Student: I want to learn what makes a small designed protein a better binder for one target, the Nudix hydrolase domain-containing protein from Bacillales. Here are the two chains, each numbered from its first residue.
Target sequence: MHPRTNVLGIVTRNKDILVEEKFGKHSKGTGPFYRPIGGTIELGEHSRETLVREFYEELGVEITIKSHITCLENIFKVDENIGHEITQIYLVEFIDSNLYELSRFNVIEGEEISFAKWVPIADFELGKRILYPDGITDLLKDIT
Starting binder: MKTRRERLREERERQAREALAIARKYKRLVEEGKAKSEGQALASGNLGDYSIHYTREGVYVYHDDEPDNFKLVPYENFEAVLQELLRALQ

Folding the sequences together gives this model.
Amino acid sequence: MHPRTNVLGIVTRNKDILVEEKFGKHSKGTGPFYRPIGGTIELGEHSRETLVREFYEELGVEITIKSHITCLENIFKVDENIGHEITQIYLVEFIDSNLYELSRFNVIEGEEISFAKWVPIADFELGKRILYPDGITDLLKDIT
Amino acid sequence: MKTRRERLREERERQAREALAIARKYKRLVEEGKAKSEGQALASGNLGDYSIHYTREGVYVYHDDEPDNFKLVPYENFEAVLQELLRALQ
């Protein structure tokens, strides 16, 4: 059992952030919760390479990485299970500017199908919606 | 020549057909014991401003403005619920 190493890409549109909407048990309850697009860093990949690959695999889109924001570490519990994540956070932009006009993106993760959408950053700041990992919402103030 | 209202109705009908197809797939996977996720949605989608999450225990549905007011719908009842939502969106 090891900490999981992840990478996430922050994409913004005005005061909105692109997030995947998930549903289930999480450390703060049961219900909908949100995460930026990204995934697990594979052995032999730099996190920047993983992020480009994940956006292409999940959304079918190309990105430019603008900057590295930080690395977050999170230790949490869901029921009896301990979660431990080390997450590289990047600011990214779509290469195709037309993508900023879409309200929803189909997300494909292997056999699973879900979606991503633009959510006002204020919804996370006010606690109306829950954004993971912990600590990321505070970073959004510095980007906008 | 289709109006904006006609295009919206057709998109909602397409979303409902897609939602039902996803539900049938994941109902089968759950019944066969092939649903691996525990406590997490296996798939997700939408119908208009309603979000839909397919899980091992059934289908969770809520309006995007009220994410805390979600309802658990058994797979066998989901088609009827979809039709009710589709009518409400007309």
How does the starting design sit on the target?

Tutor: Both the structures and the outcomes here are computed, not measured: a model builds each interface, and scoring that interface gives the predicted effect on binding. In the starting model, the binder lies along target strands that include Glu21 to Lys25 and Glu112 to Lys117. Binder Gly39, Ala41 and Ser44 pair through their backbones with target Lys25, Phe23 and Ile113. Binder Tyr60, Tyr62 and Phe70 cover target Phe23, with Tyr62 and Phe70 also reaching Pro32. Binder Ser51, His53 and Tyr62 hydrogen-bond to target Glu21, while binder Asp64 forms salt bridges with target Arg104 and Lys117. On the binder's first helix, Lys25 pairs with target Glu111, and the Tyr26 side chain bonds to that residue's backbone.

Student: Take S44K first. Binder Ser44 is in the first strand, bonded to the backbone of target Ile113 and resting against Ser114 and Phe115. What does lysine do there?

Tutor: This substitution is predicted to impair binding strongly, so the starting design remains the template. The model gives no trustworthy placement for Lys44, so its contacts can't be read. A likely reason is size and charge: a long, charged side chain replaces a tiny one that sits close against the target.

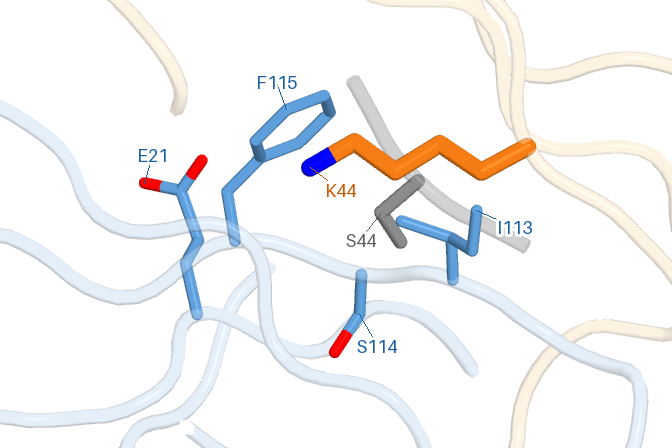
Close-up of S44K, with the old side chain in gray, the new one in orange and target residues Glu21, Ile113, Ser114 and Phe115 in blue. Each close-up shows one of several predicted models, with close polar atoms joined by dashes; the text follows the consensus of the predictions, so the two can differ.

Student: Next is G39P, in the loop before that strand. Gly39 shares a backbone-to-backbone hydrogen bond with target Lys25. Does proline change that?

Tutor: Binding is predicted to stay about the same, and the template is kept. Pro39 still makes the backbone bond with target Lys25, which probably explains the small effect. Nearby, binder Glu38 now lies close to target Glu112, a pairing of like charges.

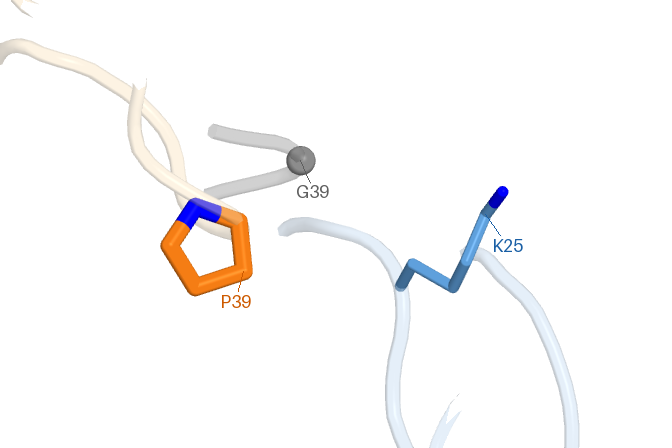
Close-up of G39P, with target residue Lys25.

Student: Now four at once: Y26D+A43P+Y60E+Y62W. Tyr26 bonds to the backbone of target Glu111, Ala43 grazes Ile113, Tyr60 lies on Phe23, and Tyr62 touches Phe23 and Pro32 while bonding to Glu21.

Tutor: Together they are predicted to impair binding strongly, and the template doesn't change. No reliable pose emerges, so the new contacts are unknown. Putting acids near target Glu111 and on the greasy face of Phe23 may contribute, but this design can't say which substitution does the harm.

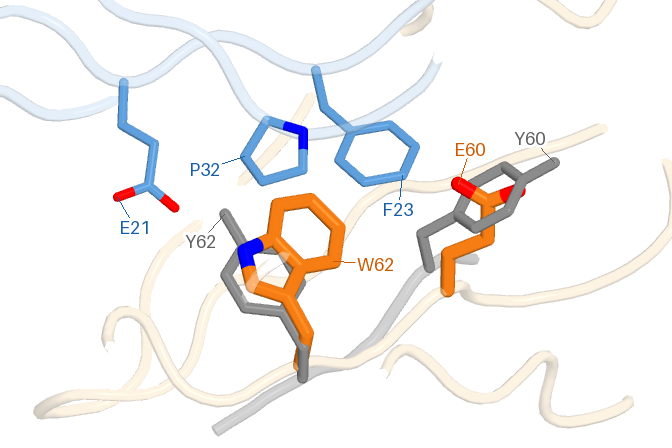
Close-up of Y62W and Y60E, laid onto the earlier design's pose, with target residues Glu21, Phe23 and Pro32.

Student: What about K25L+Y26A+L42Q+G48P? Binder Lys25 has its salt bridge with target Glu111, and Tyr26 its bond to the same residue's backbone. Leu42 lightly meets Glu112 and Ile113, and Gly48 lightly meets Arg104.

Tutor: This design, too, is predicted to impair binding by a wide margin, so the template stands. Again the model settles on no dependable pose. Leucine and alanine can't replace the polar contacts of Lys25 and Tyr26, which may matter, but the four effects can't be separated.

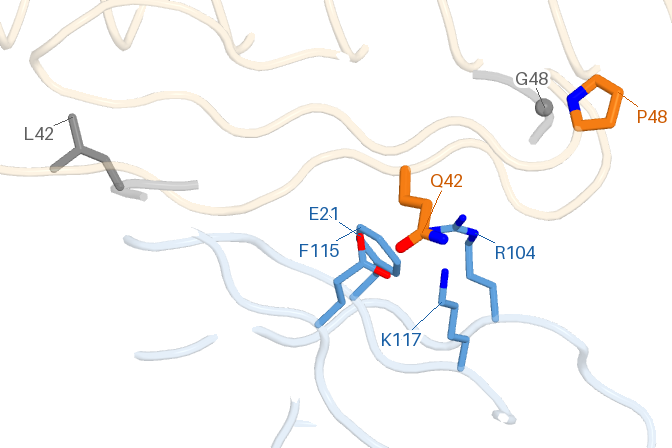
Close-up of L42Q and G48P, laid onto the earlier design's pose, with target residues Glu21, Arg104, Phe115 and Lys117.

Student: Back to position 39, with G39L. Glycine offers only its backbone bond to target Lys25. What does a leucine side chain do?

Tutor: G39L is predicted to improve binding, and it becomes the new template. The backbone bond stays, and Leu39 now also lies against target Lys25 and Val78. The gain plausibly comes from that added nonpolar contact.

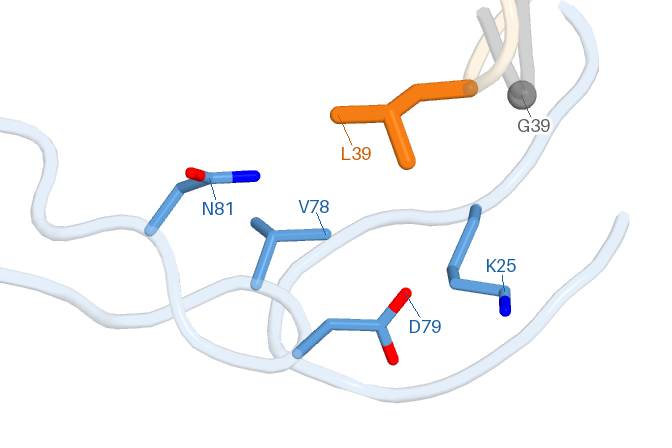
Close-up of G39L, with target residues Lys25, Val78, Asp79 and Asn81.

Student: Would a different branched side chain do as well? L39I starts from a leucine that touches target Lys25 and Val78.

Tutor: The predicted binding is about equal, so Leu39 stays in the template. Ile39 keeps the backbone bond and the contact with target Lys25 but no longer reaches Val78. Meanwhile, the side chain of binder Gln40 picks up a bond to the backbone of Lys25, which may offset the loss.

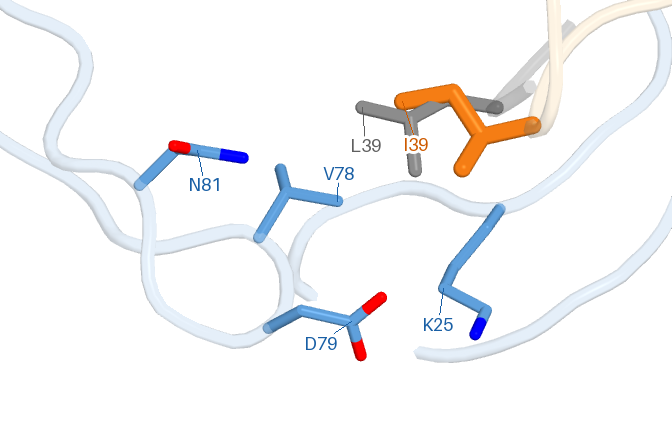
Close-up of L39I, with target residues Lys25, Val78, Asp79 and Asn81.

Student: Then a larger set: L39W+S44M+H53Y+Y60V. Leu39 and Ser44 have the contacts we've covered. His53 bonds to target Glu21 and also rests on Lys22 and Phe23, and Tyr60 covers Phe23.

Tutor: The combination is predicted to impair binding, and the template is unchanged. Trp39 shifts onto target Phe23 and gives up the backbone bond with Lys25. Met44 keeps Phe115 but loses its backbone bond with Ile113. Tyr53 still bonds to Glu21, and Val60 still touches Phe23. Elsewhere, binder Gln40 leaves Phe33, Asn46 leaves Arg104 and Tyr62 leaves Phe23, though Pro67 gains Pro32. The larger side chains at 39 and 44 may disturb the backbone pairing, but no single substitution can be blamed.

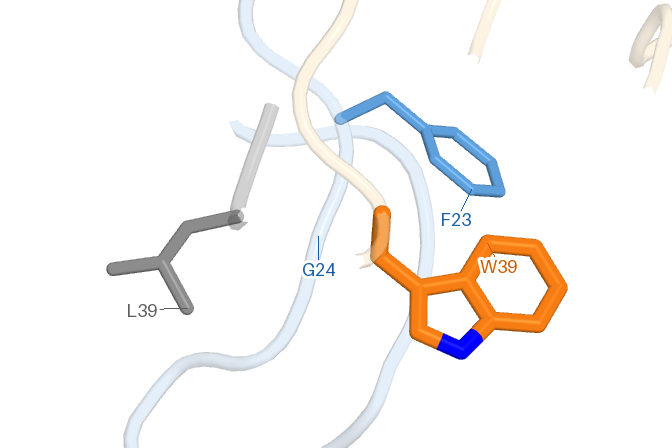
Close-up of L39W, with the old binder laid onto the new pose and target residues Phe23 and Gly24.

Student: L42I looks gentler. Leu42 has only slight contact with target Glu112.

Tutor: Binding is predicted to hold steady, and the template stays as it is. Ile42 makes similarly light contact with target Glu112 and Ile113. A side chain so little involved probably has little to lose.

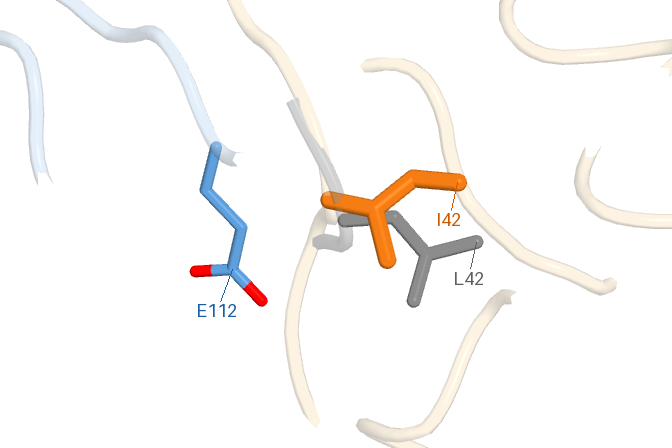
Close-up of L42I, with target residue Glu112.

Student: Can an aromatic residue with a hydroxyl do more at position 39? That would be L39Y, again replacing the leucine near target Lys25 and Val78.

Tutor: L39Y makes no real difference to predicted binding, so leucine remains. Tyr39 keeps every listed contact and adds a hydrogen bond to target Asn81. The contacts don't explain why that extra bond brings no predicted gain.

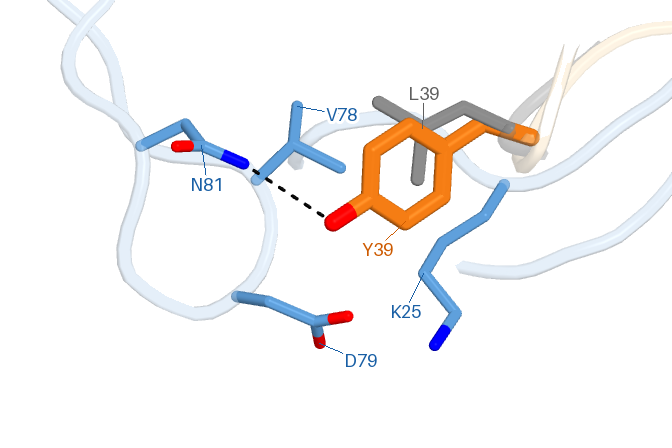
Close-up of L39Y, with target residues Lys25, Val78, Asp79 and Asn81.

Student: Next door, Q40A trims a side chain that lies against target Phe33. Does that contact matter?

Tutor: It seems to, since Q40A is predicted to impair binding and is not carried forward. Ala40 only brushes target Phe23 and Gly24. The shorter side chain probably can't fill the space beside Phe33.

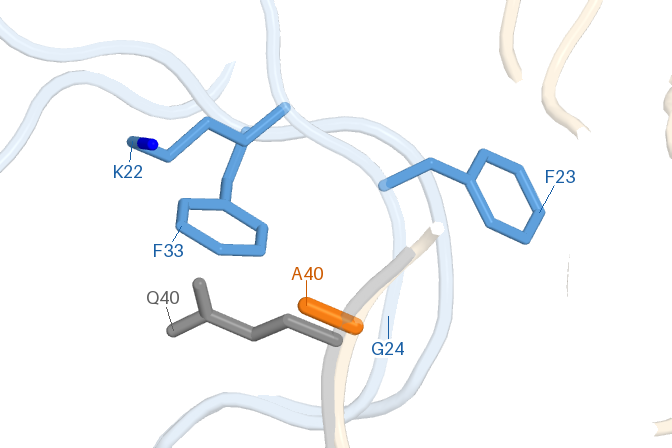
Close-up of Q40A, with target residues Lys22, Phe23, Gly24 and Phe33.

Student: And L42A, which cuts back the leucine that lightly touches target Glu112?

Tutor: Predicted binding is essentially unchanged, and the template keeps Leu42. Ala42 still has slight contact with target Glu112 and Ile113. As with isoleucine, the side chain here appears to carry little of the interface.

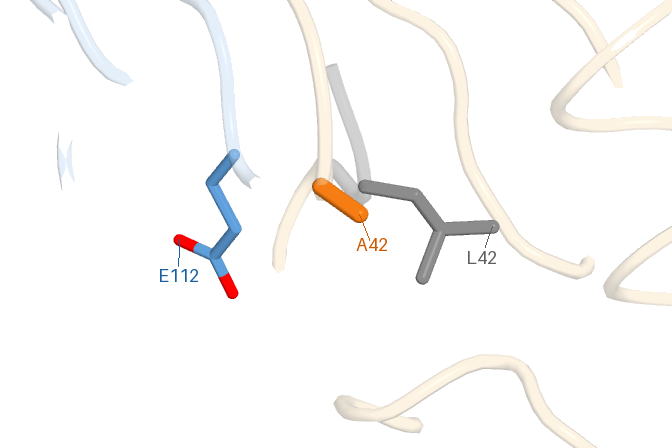
Close-up of L42A, with target residue Glu112.

Student: G48Q puts a longer polar side chain in a loop where glycine has only faint contact with target Arg104.

Tutor: That substitution is predicted to impair binding, so Gly48 stays. Gln48 touches target Arg104 no more than glycine does, and binder Gln40 even gains a bond to the backbone of Lys25. The contacts don't account for the loss.

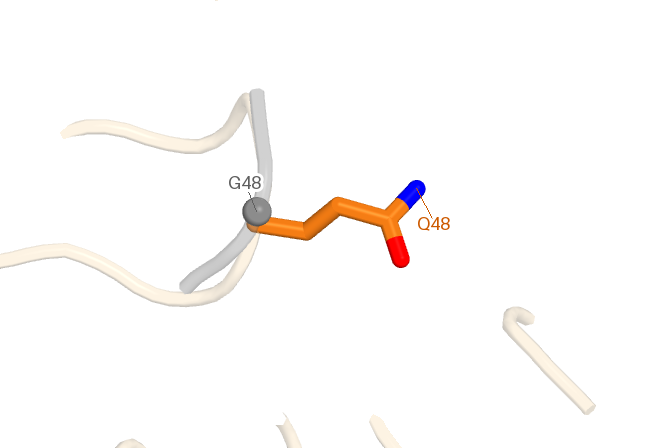
Close-up of G48Q, with no target residue near enough to be drawn.

Student: What about S51D? Ser51, in the second strand, hydrogen-bonds to target Glu21, so an acid there would face another acid.

Tutor: Even so, S51D is predicted to improve binding strongly, and it joins the template. Asp51 does sit near target Glu21, but it also forms salt bridges with Arg104 and Lys117 and touches Phe115. The two basic neighbors probably outweigh the one acidic one. Binder Asp64 gives up its salt bridge with Arg104 and gains one with Arg129, and the Gln40 side chain bonds to the backbone of Lys25.

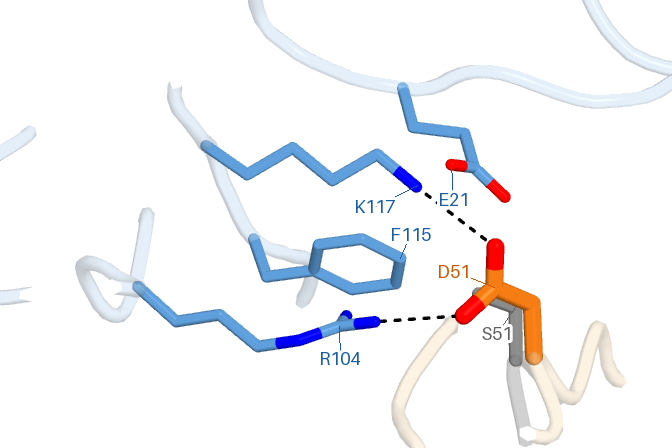
Close-up of S51D, with target residues Glu21, Arg104, Phe115 and Lys117.

Student: Now E38S+L39P+Q40H+P67I. Glu38 has no steady contact. Leu39 has its backbone bond and side-chain contact with target Lys25, Gln40 touches Phe33 and bonds to the backbone of Lys25, and Pro67 sits on Arg129.

Tutor: As a group they are predicted to improve binding, and all four enter the template. Ser38 still contacts nothing steadily. Pro39 keeps the backbone bond but loses the side-chain contact. His40 keeps both of glutamine's contacts and adds target Gly24, while Ile67 stays on Arg129. The wider reach of His40 may help, but nothing here isolates it.

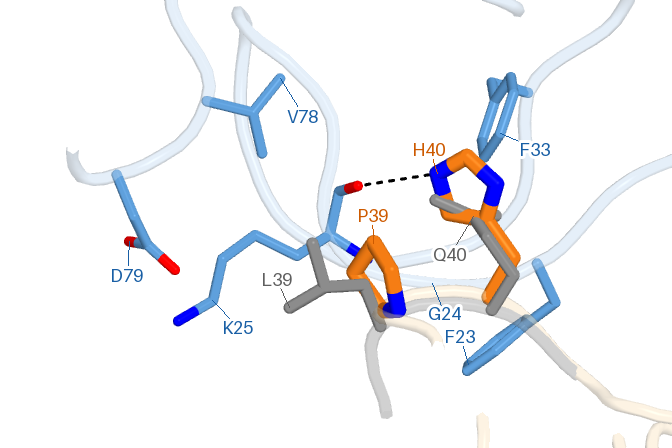
Close-up of Q40H and L39P, with target residues Phe23, Gly24, Lys25, Phe33, Val78 and Asp79.

Student: A41L enlarges a small residue whose backbone pairs with that of target Phe23. Is there room?

Tutor: Apparently not much: A41L is predicted to impair binding, and Ala41 is kept. Leu41 rests on target Lys22 but loses the backbone bond with Phe23. Binder Pro39 also loses its bond with Lys25, and His40 loses Gly24 and the backbone of Lys25. The bulkier side chain probably disturbs the pairing along this stretch.

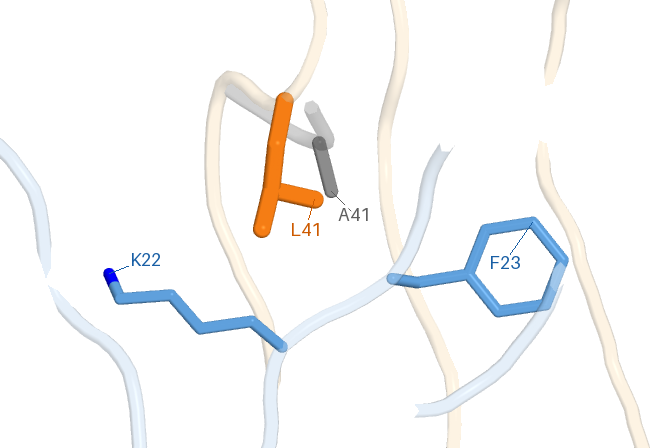
Close-up of A41L, with target residues Lys22 and Phe23.

Student: Does Asp64 need its charge? D64Q removes an acid that forms salt bridges with target Lys117 and Arg129, sits near Glu21, and bonds to Arg129 through its own backbone.

Tutor: Predicted binding barely shifts, so the template keeps Asp64. Gln64 hydrogen-bonds to target Arg104 and Lys117, and its backbone still bonds to Arg129. These polar contacts probably stand in for the lost charge.

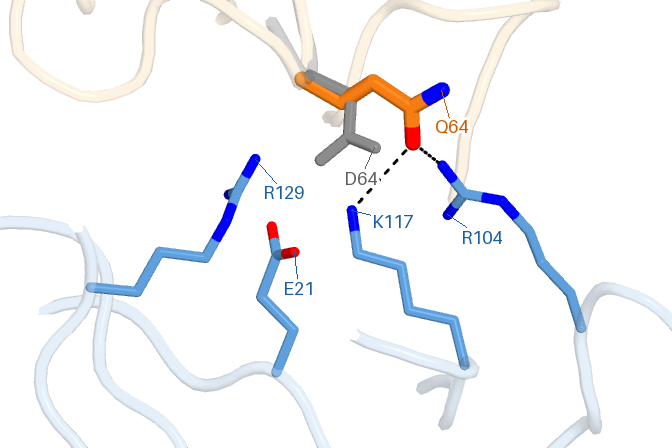
Close-up of D64Q, with target residues Glu21, Arg104, Lys117 and Arg129.

Student: Then K25M+D51P+Y60F+D64Y. Binder Lys25 now only grazes target Glu111, Asp51 holds Arg104 and Lys117, Tyr60 covers Phe23, and Asp64 has the contacts just described.

Tutor: This design is predicted to impair binding severely, and the template stays put. The binder takes a different pose: Pro51 lightly meets target Thr30, Gly31 and Pro32, Phe60 moves to Lys128, and Met25 and Tyr64 hold nothing steadily. Losing both acids that face the basic residues is a plausible cause, though the four substitutions can't be untangled.

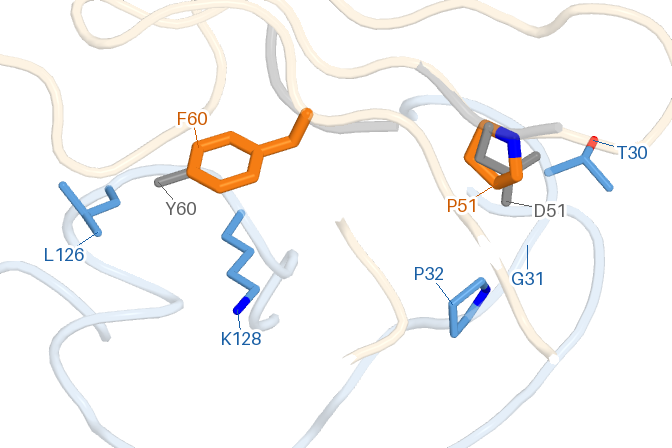
Close-up of D51P and Y60F, with the old binder laid onto the new pose and target residues Thr30, Gly31, Pro32, Leu126 and Lys128.

Student: And A41V+A43G+G48T+Y60V? Ala41 pairs with target Phe23, Ala43 and Gly48 have slight contacts with Ile113 and Arg104, and Tyr60 lies on Phe23.

Tutor: The set is predicted to impair binding strongly, so it isn't adopted. Val41 and Val60 both touch target Phe23, but the backbone bond at 41 is gone. So are Pro39's bond with Lys25 and His40's contacts with Gly24 and the Lys25 backbone. Gly43 and Thr48 still make only slight contact. Bulk at 41 may again upset the pairing, but the design doesn't isolate it.

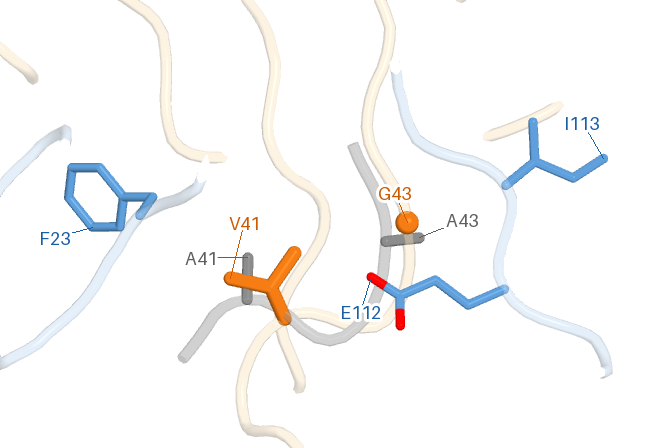
Close-up of A41V and A43G, with target residues Phe23, Glu112 and Ile113.

Student: So which design comes out on top?

Tutor: It is the template as it now stands, the starting design with E38S+G39P+Q40H+S51D+P67I. It is predicted to bind far better than the start, though whether it binds in reality is unknown.
Best design: MKTRRERLREERERQAREALAIARKYKRLVEEGKAKSSPHALASGNLGDYDIHYTREGVYVYHDDEIDNFKLVPYENFEAVLQELLRALQ

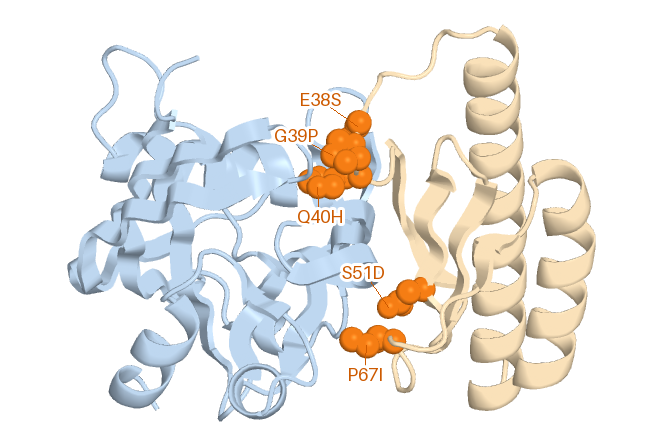
The whole complex, with the target in pale blue, the binder in pale orange and the side chains that differ from the start as orange spheres.

Student: What does this target want from a binder, then?

Tutor: The predictions most clearly favor an acid at binder position 51, facing target Arg104 and Lys117. Position 64 also serves that basic patch, where aspartate and glutamine are predicted to do equally well. Along the edge that pairs with the target, they favor small residues: alanine at 41, where leucine impairs predicted binding, and serine at 44, where lysine does so strongly. Glycine is the safe choice at 48, although the contacts don't show why.

Position 40 needs a side chain that reaches target Phe33. Glutamine does this and alanine doesn't, while histidine appears in the best design but was never tested alone. Position 39 is more forgiving as long as its backbone bond with target Lys25 survives. Leucine improves on glycine in the starting design, isoleucine and tyrosine match leucine, and proline matches glycine there and later arrives as part of a helpful group. Position 42 tolerates leucine, isoleucine or alanine.

Tyr60, Tyr62 and Phe70 cover target Phe23, and His53 and Tyr62 bond to Glu21. Keeping them is prudent, but the evidence is weaker: 53, 60 and 62 change only within groups that fare worse, and 70 is never varied. The same doubt covers Lys25 and Tyr26 on the helix. What to avoid, then, is bulk along the paired edge, and giving up the acid at 51.